# Shaping a minibinder for a DsbD N-terminal domain protein

A phenylalanine sits in a loop of the target, offering an aromatic ring for a binder to rest against. The target is the thiol:disulfide interchange protein DsbD N-terminal domain-containing protein of a Flavobacteriales bacterium, and the binder is a helical minibinder of 90 residues.

Target sequence: MLQLLFSLSLVLSTHAGPPVSWNFSSQVDDDGTVQLRLEAVAEEGWHIYATELENELGPIPTTVRFKPSKDHELLGALVEPVPMEEFDPNFEMQVRYHSGKPVFTQRIKPFTSGSFVVEGEVEYMVCNDVTCLPPTAVPFRIGVPAQAPKP

Starting binder: QPNDDYAEQFELGREVLRAKGLDPTGYSAIVTLLYRIFEHRGDPALLEKAKRIFRRHYERNGQPISEDEARDVVEDMAENFREEWERLRR

Predicted complex (target, then binder):
Amino acid sequence: MLQLLFSLSLVLSTHAGPPVSWNFSSQVDDDGTVQLRLEAVAEEGWHIYATELENELGPIPTTVRFKPSKDHELLGALVEPVPMEEFDPNFEMQVRYHSGKPVFTQRIKPFTSGSFVVEGEVEYMVCNDVTCLPPTAVPFRIGVPAQAPKP
Amino acid sequence: QPNDDYAEQFELGREVLRAKGLDPTGYSAIVTLLYRIFEHRGDPALLEKAKRIFRRHYERNGQPISEDEARDVVEDMAENFREEWERLRR
């Protein structure tokens, strides 16, 4: 009953989408490598989990998967901010999580001077103090601009 | 999108708890473990942890349930998810 009333509410509740949204971008560094940026924007009170957790008998960690391509290779591992860490009695384990606007970054090496697209997905699970939503995956396509010709 | 369809199964599971007179708080941890069970091809450690966590959650909230009731609820939720989970993987 209560959830139906909130679902039917016309007060700014038209944002019944997930409490996390994502922004994806790239930045070409001076040495020609590229930094991919995956920014989560979590609503107040909501959090997502870090990329590594104590074990697999708990919440679903954030996972970024890149589609293989002849246009680039990954350089090193995905980098994440320092997560919060606490014991979660609902999962009976230590959990590591992010609130606010965490930015995950991945460096890549382009194999072309032309523009290209990096495709992939980020899978995450979002919770607040009361409940979690089921895990979901967000596909991304990140444009990498053409490199300027060298003089 | 598979996870959007899974959200409907999540709410169905909460309705099962309400129909049994149980507070659905904490259900998301159980659903998470059920999701991992199907992803990891039925690892029994996940199922046993789901049953244990389910029971302890209700004990902590003053609504104790028996081991048999926890088994029945968790296994009912897993069976309700099975057909939809297989459809989502197609």

Every structure here, and the effect of every mutation, is computed rather than measured.

The phenylalanine is the target's Phe91, touched at the start by the binder's Ala29 and Thr32 in helix 2 and Ile53 in helix 3. Helix 1 lies against the target's Pro134, Pro135 and Thr136. All mutations are in the binder, and each candidate is built from the running best and compared with it.

## 1. Positions 32 and 60

Q: What happens with glutamine in place of Thr32 and lysine in place of Arg60?

A: The candidate is expected to be a weaker binder and is dropped. Thr32 nestles against the target's Pro59, Phe91 and Met125, while Arg60 in helix 3 only grazes target Pro89 and Asn90. The variant cannot be placed reliably, so its contacts are unknown, and neither mutation can be singled out.

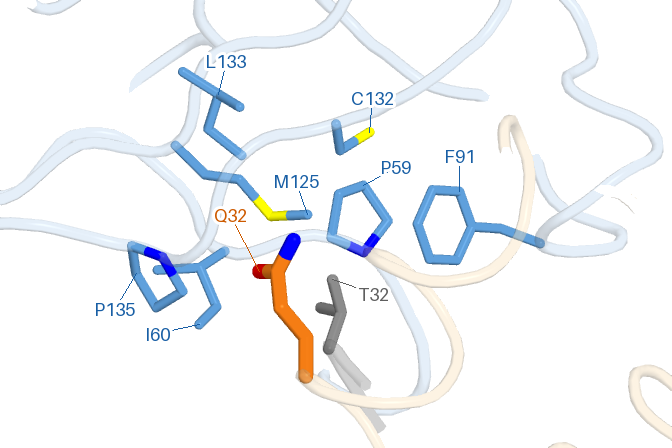
Glutamine (orange) in place of Thr32 (gray), overlaid on the earlier pose, with target residues including Pro59, Phe91 and Met125 in blue. Each close-up shows one of several predicted models, with close polar atoms joined by dashes; the description keeps to bonds found in a majority of the models.

## 2. Position 11

Q: How does arginine in place of Glu11 fare?

A: Weaker binding is predicted, so the starting design stays. Glu11 in helix 1 has no lasting contact with the target, and the variant's placement is uncertain. The mutation reverses a charge, but no contact explains the result.

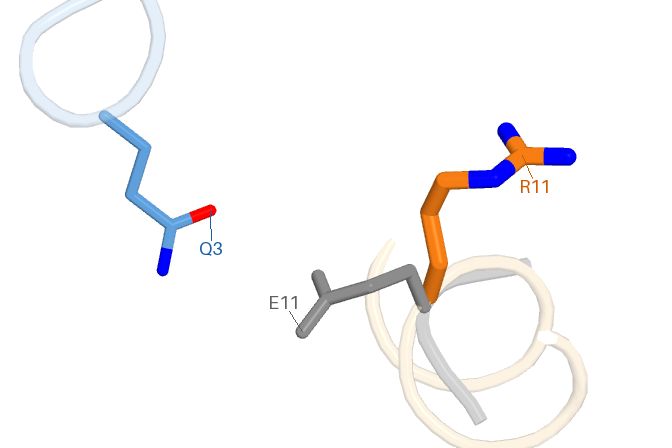
Arginine in place of Glu11, overlaid on the earlier pose, with the target's Gln3.

## 3. Positions 6 and 25

Q: What about arginine in place of both Tyr6 and Thr25?

A: This is expected to be a stronger binder, and both mutations carry forward. In helix 1, Tyr6 lies against target Pro134 and Pro135, and Arg6 keeps the Pro135 contact. Thr25, in a loop, has no steady partner, whereas Arg25 forms a salt bridge with target Asp88, touches Asn90, Asp129 and Val130, and makes a backbone-to-backbone hydrogen bond with Val130. The binder's Arg14 also gains a hydrogen bond to the backbone of target Cys132. A long, positive side chain plausibly suits the acidic patch by position 25, though neither mutation is tested alone.

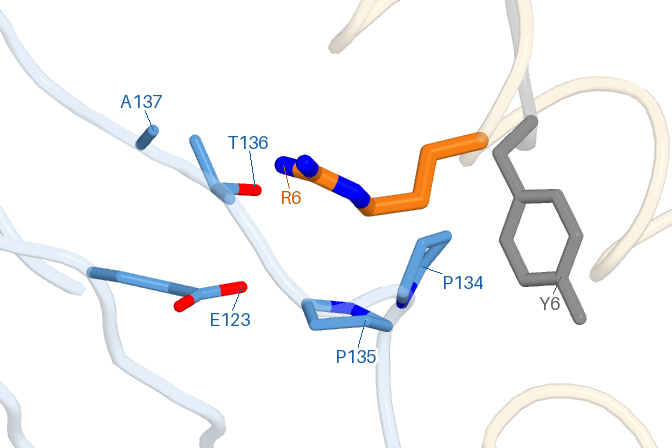
Arginine in place of Tyr6, with target residues including Glu123, Pro134 and Pro135.

## 4. Positions 7 and 56

Q: What follows from glutamate in place of Ala7 and serine in place of Arg56?

A: A much stronger binder is expected, and it becomes the running best. Ala7 in helix 1 hardly reaches target Pro134, but the longer Glu7 rests on it. In helix 3, Ser56 gives up arginine's salt bridge with target Glu92 and only brushes that residue. Added packing, the removal of a bulky side chain, or both may be responsible.

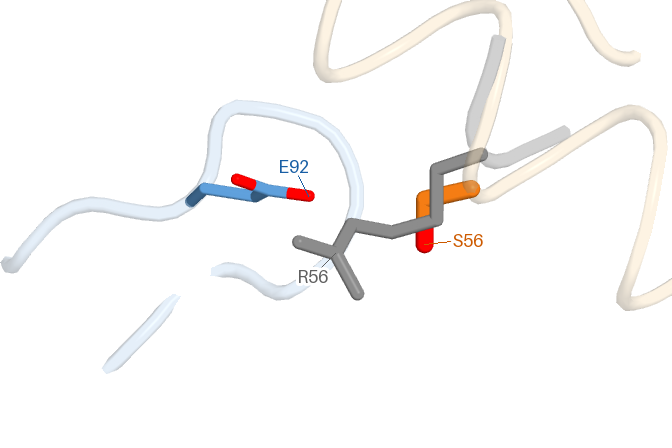
Serine in place of Arg56, with the target's Glu92.

## 5. Position 36

Q: What does asparagine in place of Arg36 do?

A: Predicted binding is far weaker, and arginine stays. From helix 2, Arg36 hydrogen-bonds to the backbone of target Glu56, Gly58 and Pro59 and lies against Glu56 and Ile60. Asn36 keeps only the Gly58 bond, and the binder's Arg14 loses its bond to target Cys132. Asparagine probably lacks the reach and the spread of hydrogen-bond donors to span this loop.

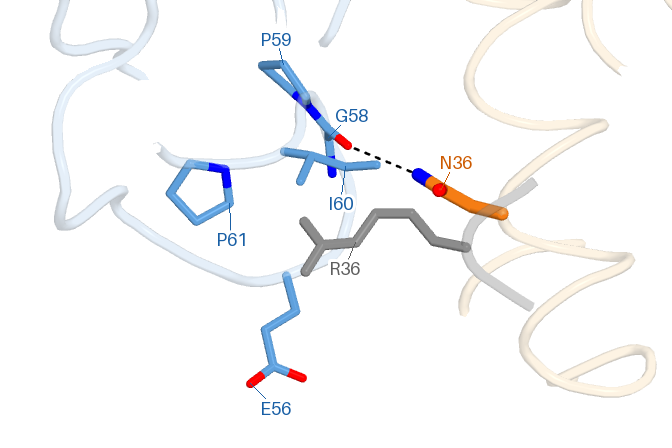
Asparagine in place of Arg36, with target residues including Glu56, Gly58, Pro59 and Ile60.

## 6. Position 32

Q: How does isoleucine in place of Thr32 compare?

A: It is expected to make a much weaker binder and is set aside. Ile32 keeps threonine's contacts with target Phe91 and Met125 and adds Cys132. Despite some gains elsewhere, the binder's Tyr35 leaves target Pro135, and Arg14 loses its bond to target Cys132. The larger, nonpolar side chain may unsettle the fit around it.

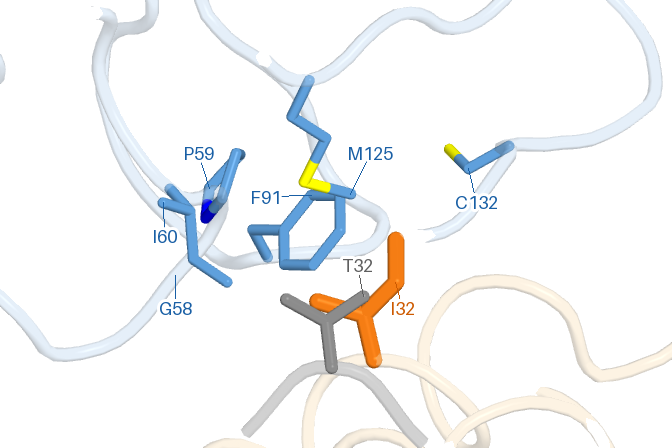
Isoleucine in place of Thr32, with target residues including Phe91, Met125 and Cys132.

## 7. Position 52

Q: What is the effect of glutamine in place of Arg52?

A: The candidate is expected to be a stronger binder and takes over as the running best. Arg52 in helix 3 forms a salt bridge with target Glu92, which Gln52 scarcely touches. The binder shifts, and its Lys49 gains a hydrogen bond to the Glu92 backbone, while its Arg14 and Ser28 lose their bonds to target Cys132 and Thr131, respectively. The salt bridge appears dispensable, though these contacts do not clearly explain the gain.

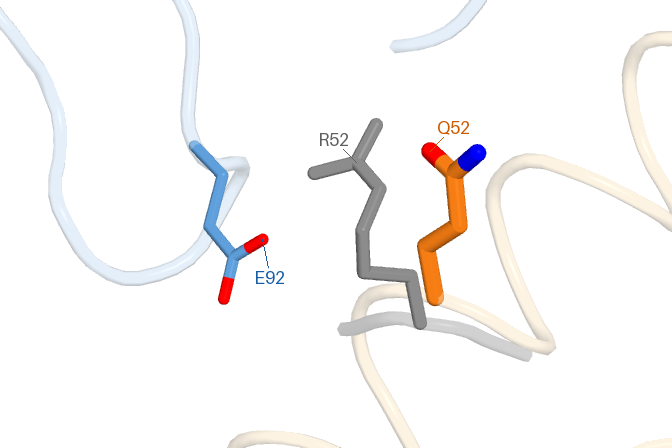
Glutamine in place of Arg52, with the target's Glu92.

## 8. Positions 32 and 77

Q: What comes of glutamine in place of Thr32 with leucine in place of Met77?

A: Much weaker binding is expected, so neither is kept. Gln32 still meets target Phe91 and Met125 and adds a hydrogen bond to the Leu133 backbone. However, the binder's Tyr35 parts from target Ile60, and Arg36 loses its bond to target Pro59. Position 77, in helix 4, has no steady target contact with either side chain.

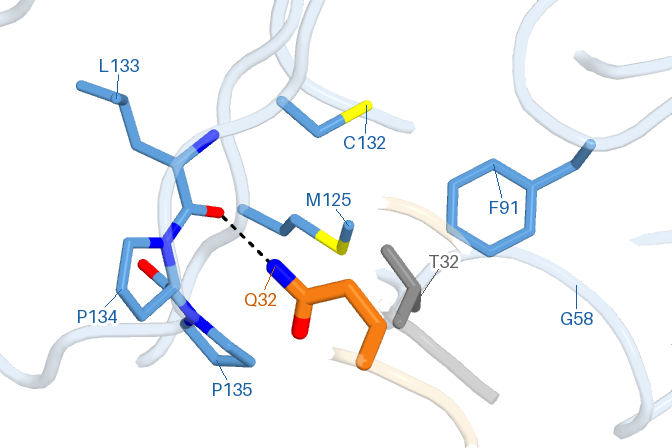
Glutamine in place of Thr32, with target residues including Phe91, Met125 and Leu133.

## 9. Position 32

Q: And glutamine in place of Thr32 alone?

A: This is expected to be a weaker binder, and threonine remains. Contacts with target Phe91 and Met125 persist, but Arg36 again loses its bond to target Pro59. The binder's Phe10 also separates from target Leu133, and Ile53 from target Phe91. Since polar glutamine and nonpolar isoleucine both do poorly, size is the likelier problem.

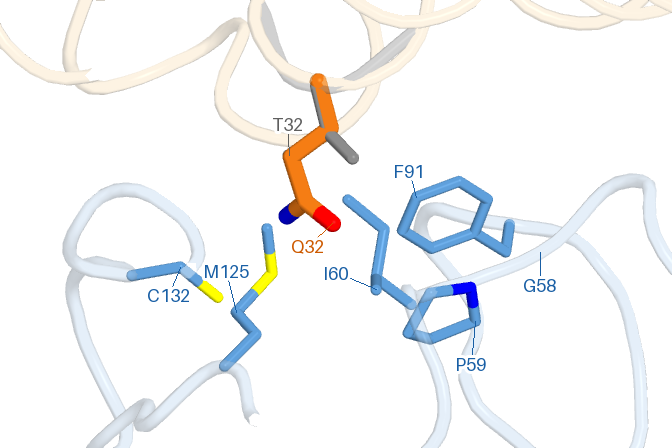
Glutamine in place of Thr32, with target residues including Pro59, Phe91 and Met125.

## 10. Position 3

Q: What happens with proline in place of Asn3?

A: The prediction is a weaker binder, which is not kept. Asn3, early in helix 1, touches target Thr136 and hydrogen-bonds to the Ala137 backbone. Pro3 does neither. The pose moves: the binder's Ser28 gains a bond to target Cys132, but Phe10 leaves target Met125 and Leu133. Proline cannot donate a hydrogen bond, so it may release this end of the helix.

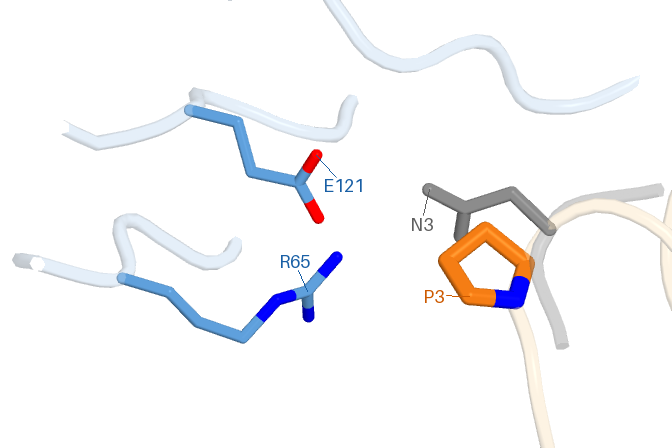
Proline in place of Asn3, with the old binder overlaid on the new pose and the target's Arg65 and Glu121 drawn.

## 11. Positions 3 and 32

Q: How do proline in place of Asn3 and glutamine in place of Thr32 behave together?

A: The pair is expected to give a far weaker binder and is discarded. Pro3 again loses target Thr136 and Ala137. Gln32 stays against target Phe91 and Met125, but the binder's Tyr35 loses target Ile60, and Arg36 its bond to target Pro59. The separate penalties seem to accumulate.

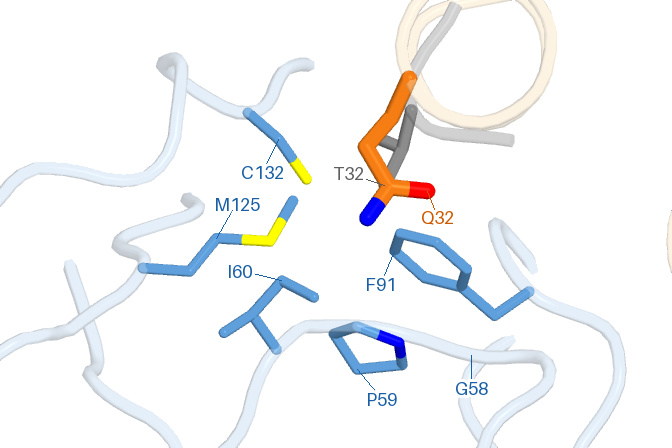
Glutamine in place of Thr32, with target residues including Pro59, Ile60 and Phe91.

## 12. Positions 18 and 53

Q: What about alanine in place of Arg18 and leucine in place of Ile53?

A: A weaker binder is expected, leaving the running best unchanged. Position 18 in helix 1 has no steady target contact before or after, and Leu53 touches target Phe91 and Glu92 as isoleucine does. The binder shifts, and its Pro24 and Arg25 gain contacts, including a salt bridge from Arg25 to target Asp88. These changes do not account for the decline.

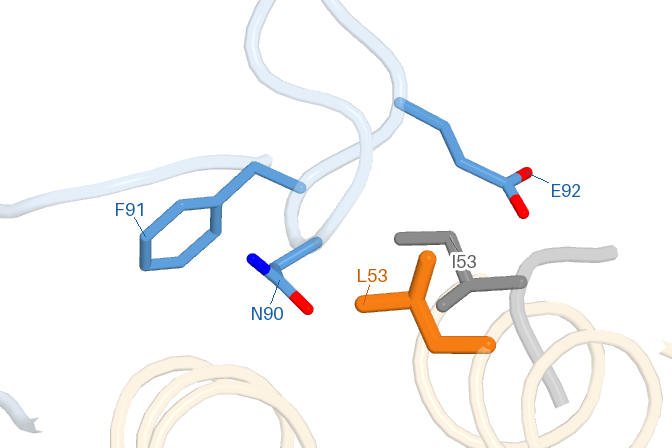
Leucine in place of Ile53, with the target's Asn90, Phe91 and Glu92.

## 13. Positions 11 and 40

Q: What results from arginine in place of Glu11 and leucine in place of His40?

A: Binding is predicted to be much weaker, and both are dropped. Position 11 still has no lasting target contact, while Leu40 in helix 2 just grazes target Glu56, where histidine has no steady partner. The binder's Asn3 comes away from target Thr136, and Phe10 from target Met125, suggesting an indirect effect on helix 1.

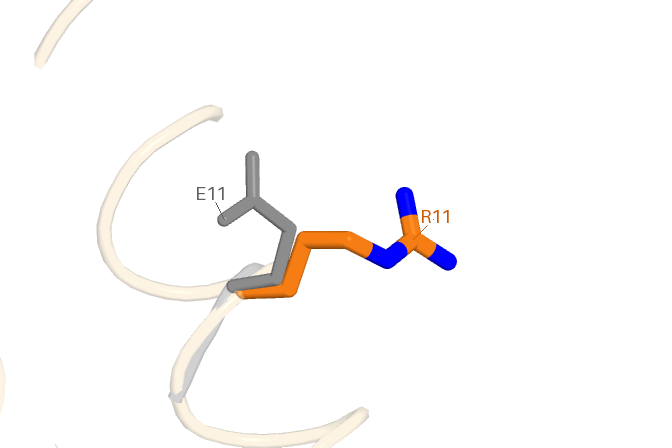
Arginine in place of Glu11, with the old binder overlaid on the new pose and no target residue near enough to draw.

## 14. Position 77

Q: What does leucine in place of Met77 do alone?

A: Expected binding is about the same, and methionine is retained. Neither side chain engages the target, and helix 4 seems to tolerate this exchange of similar hydrophobic residues.

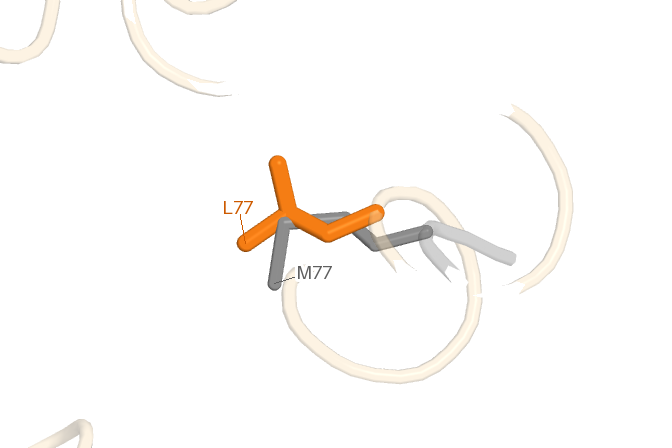
Leucine in place of Met77, with no target residue near enough to draw.

## 15. Position 60

Q: How does lysine in place of Arg60 fare alone?

A: The candidate is expected to be a comparable binder, so the running best stands. Arg60 only brushes target Glu92. Lys60 loses that marginal contact but keeps the positive charge, which may be why little changes.

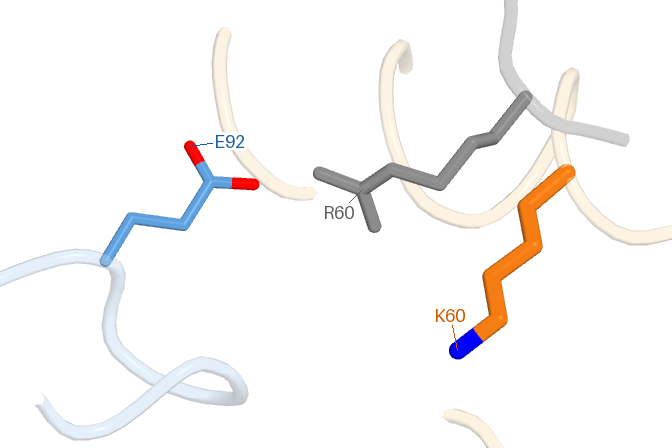
Lysine in place of Arg60, with the target's Glu92.

## 16. Positions 11 and 32

Q: What follows from arginine in place of Glu11 with glutamine in place of Thr32?

A: A far weaker binder is expected, and neither mutation is adopted. Gln32 keeps target Phe91 and Met125, while Arg36 once more loses its bond to target Pro59. The drop exceeds that for Gln32 alone, so Arg11 seems to add a cost, although it has no more steady contact with the target than Glu11 does.

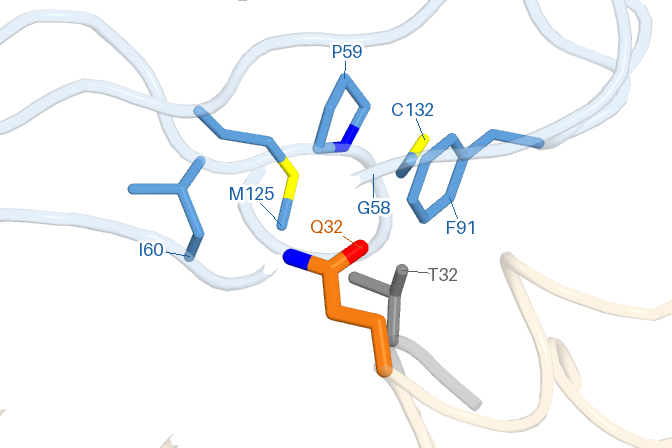
Glutamine in place of Thr32, with target residues including Pro59, Phe91 and Met125.

## The overall best

Candidate 7 is the best design, with a confidently modelled interface and much stronger predicted binding than the start. Its mutations give it Arg6, Glu7, Arg25, Gln52 and Ser56.

Final binder: QPNDDREEQFELGREVLRAKGLDPRGYSAIVTLLYRIFEHRGDPALLEKAKQIFRSHYERNGQPISEDEARDVVEDMAENFREEWERLRR

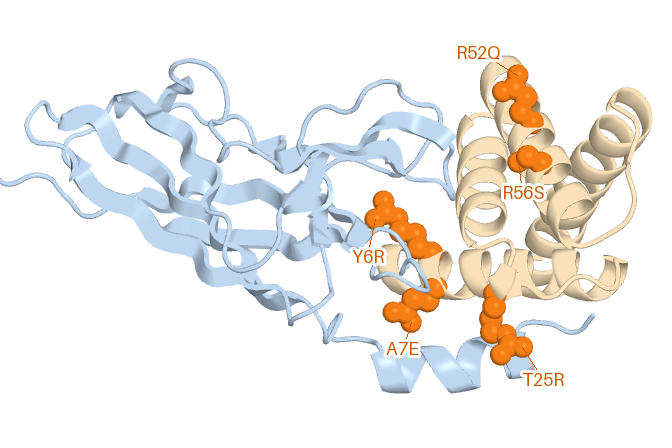
The final complex, with the target pale blue, the binder pale orange and side chains that differ from the start as orange spheres.

## What this target wants from a binder

In helix 2, the predictions favor a small residue at position 32, with threonine fitting against target Phe91 and Met125. They also favor a long hydrogen-bond donor at position 36, where arginine reaches the backbone of target Glu56, Gly58 and Pro59. Beside it, the ring of Tyr35 rests on target Ile60 and Pro135.

In helix 1, they favor Asn3 bonding to the backbone of target Ala137, while the aromatic Phe10 covers target Met125 and Leu133 through Pro135. Arg6 pairs with target Glu123, and Glu7 lies on target Pro134. These two, like Arg25 and Ser56, arrive in paired mutations, so their separate worth is unknown, and Arg25 is not among the final model's main contacts.

In helix 3, Ala45, Leu46 and Lys49 surround target Leu57, Lys49 bonds to the backbone of target Phe91 and Glu92, and Ile53 gives that pair a hydrophobic surface. The favored design has neutral, polar residues at positions 52 and 56, with Ser56 hydrogen-bonding to target Glu92.

The predictions argue against bulkier residues at position 32, a short side chain at 36, proline at 3 and arginine at 11.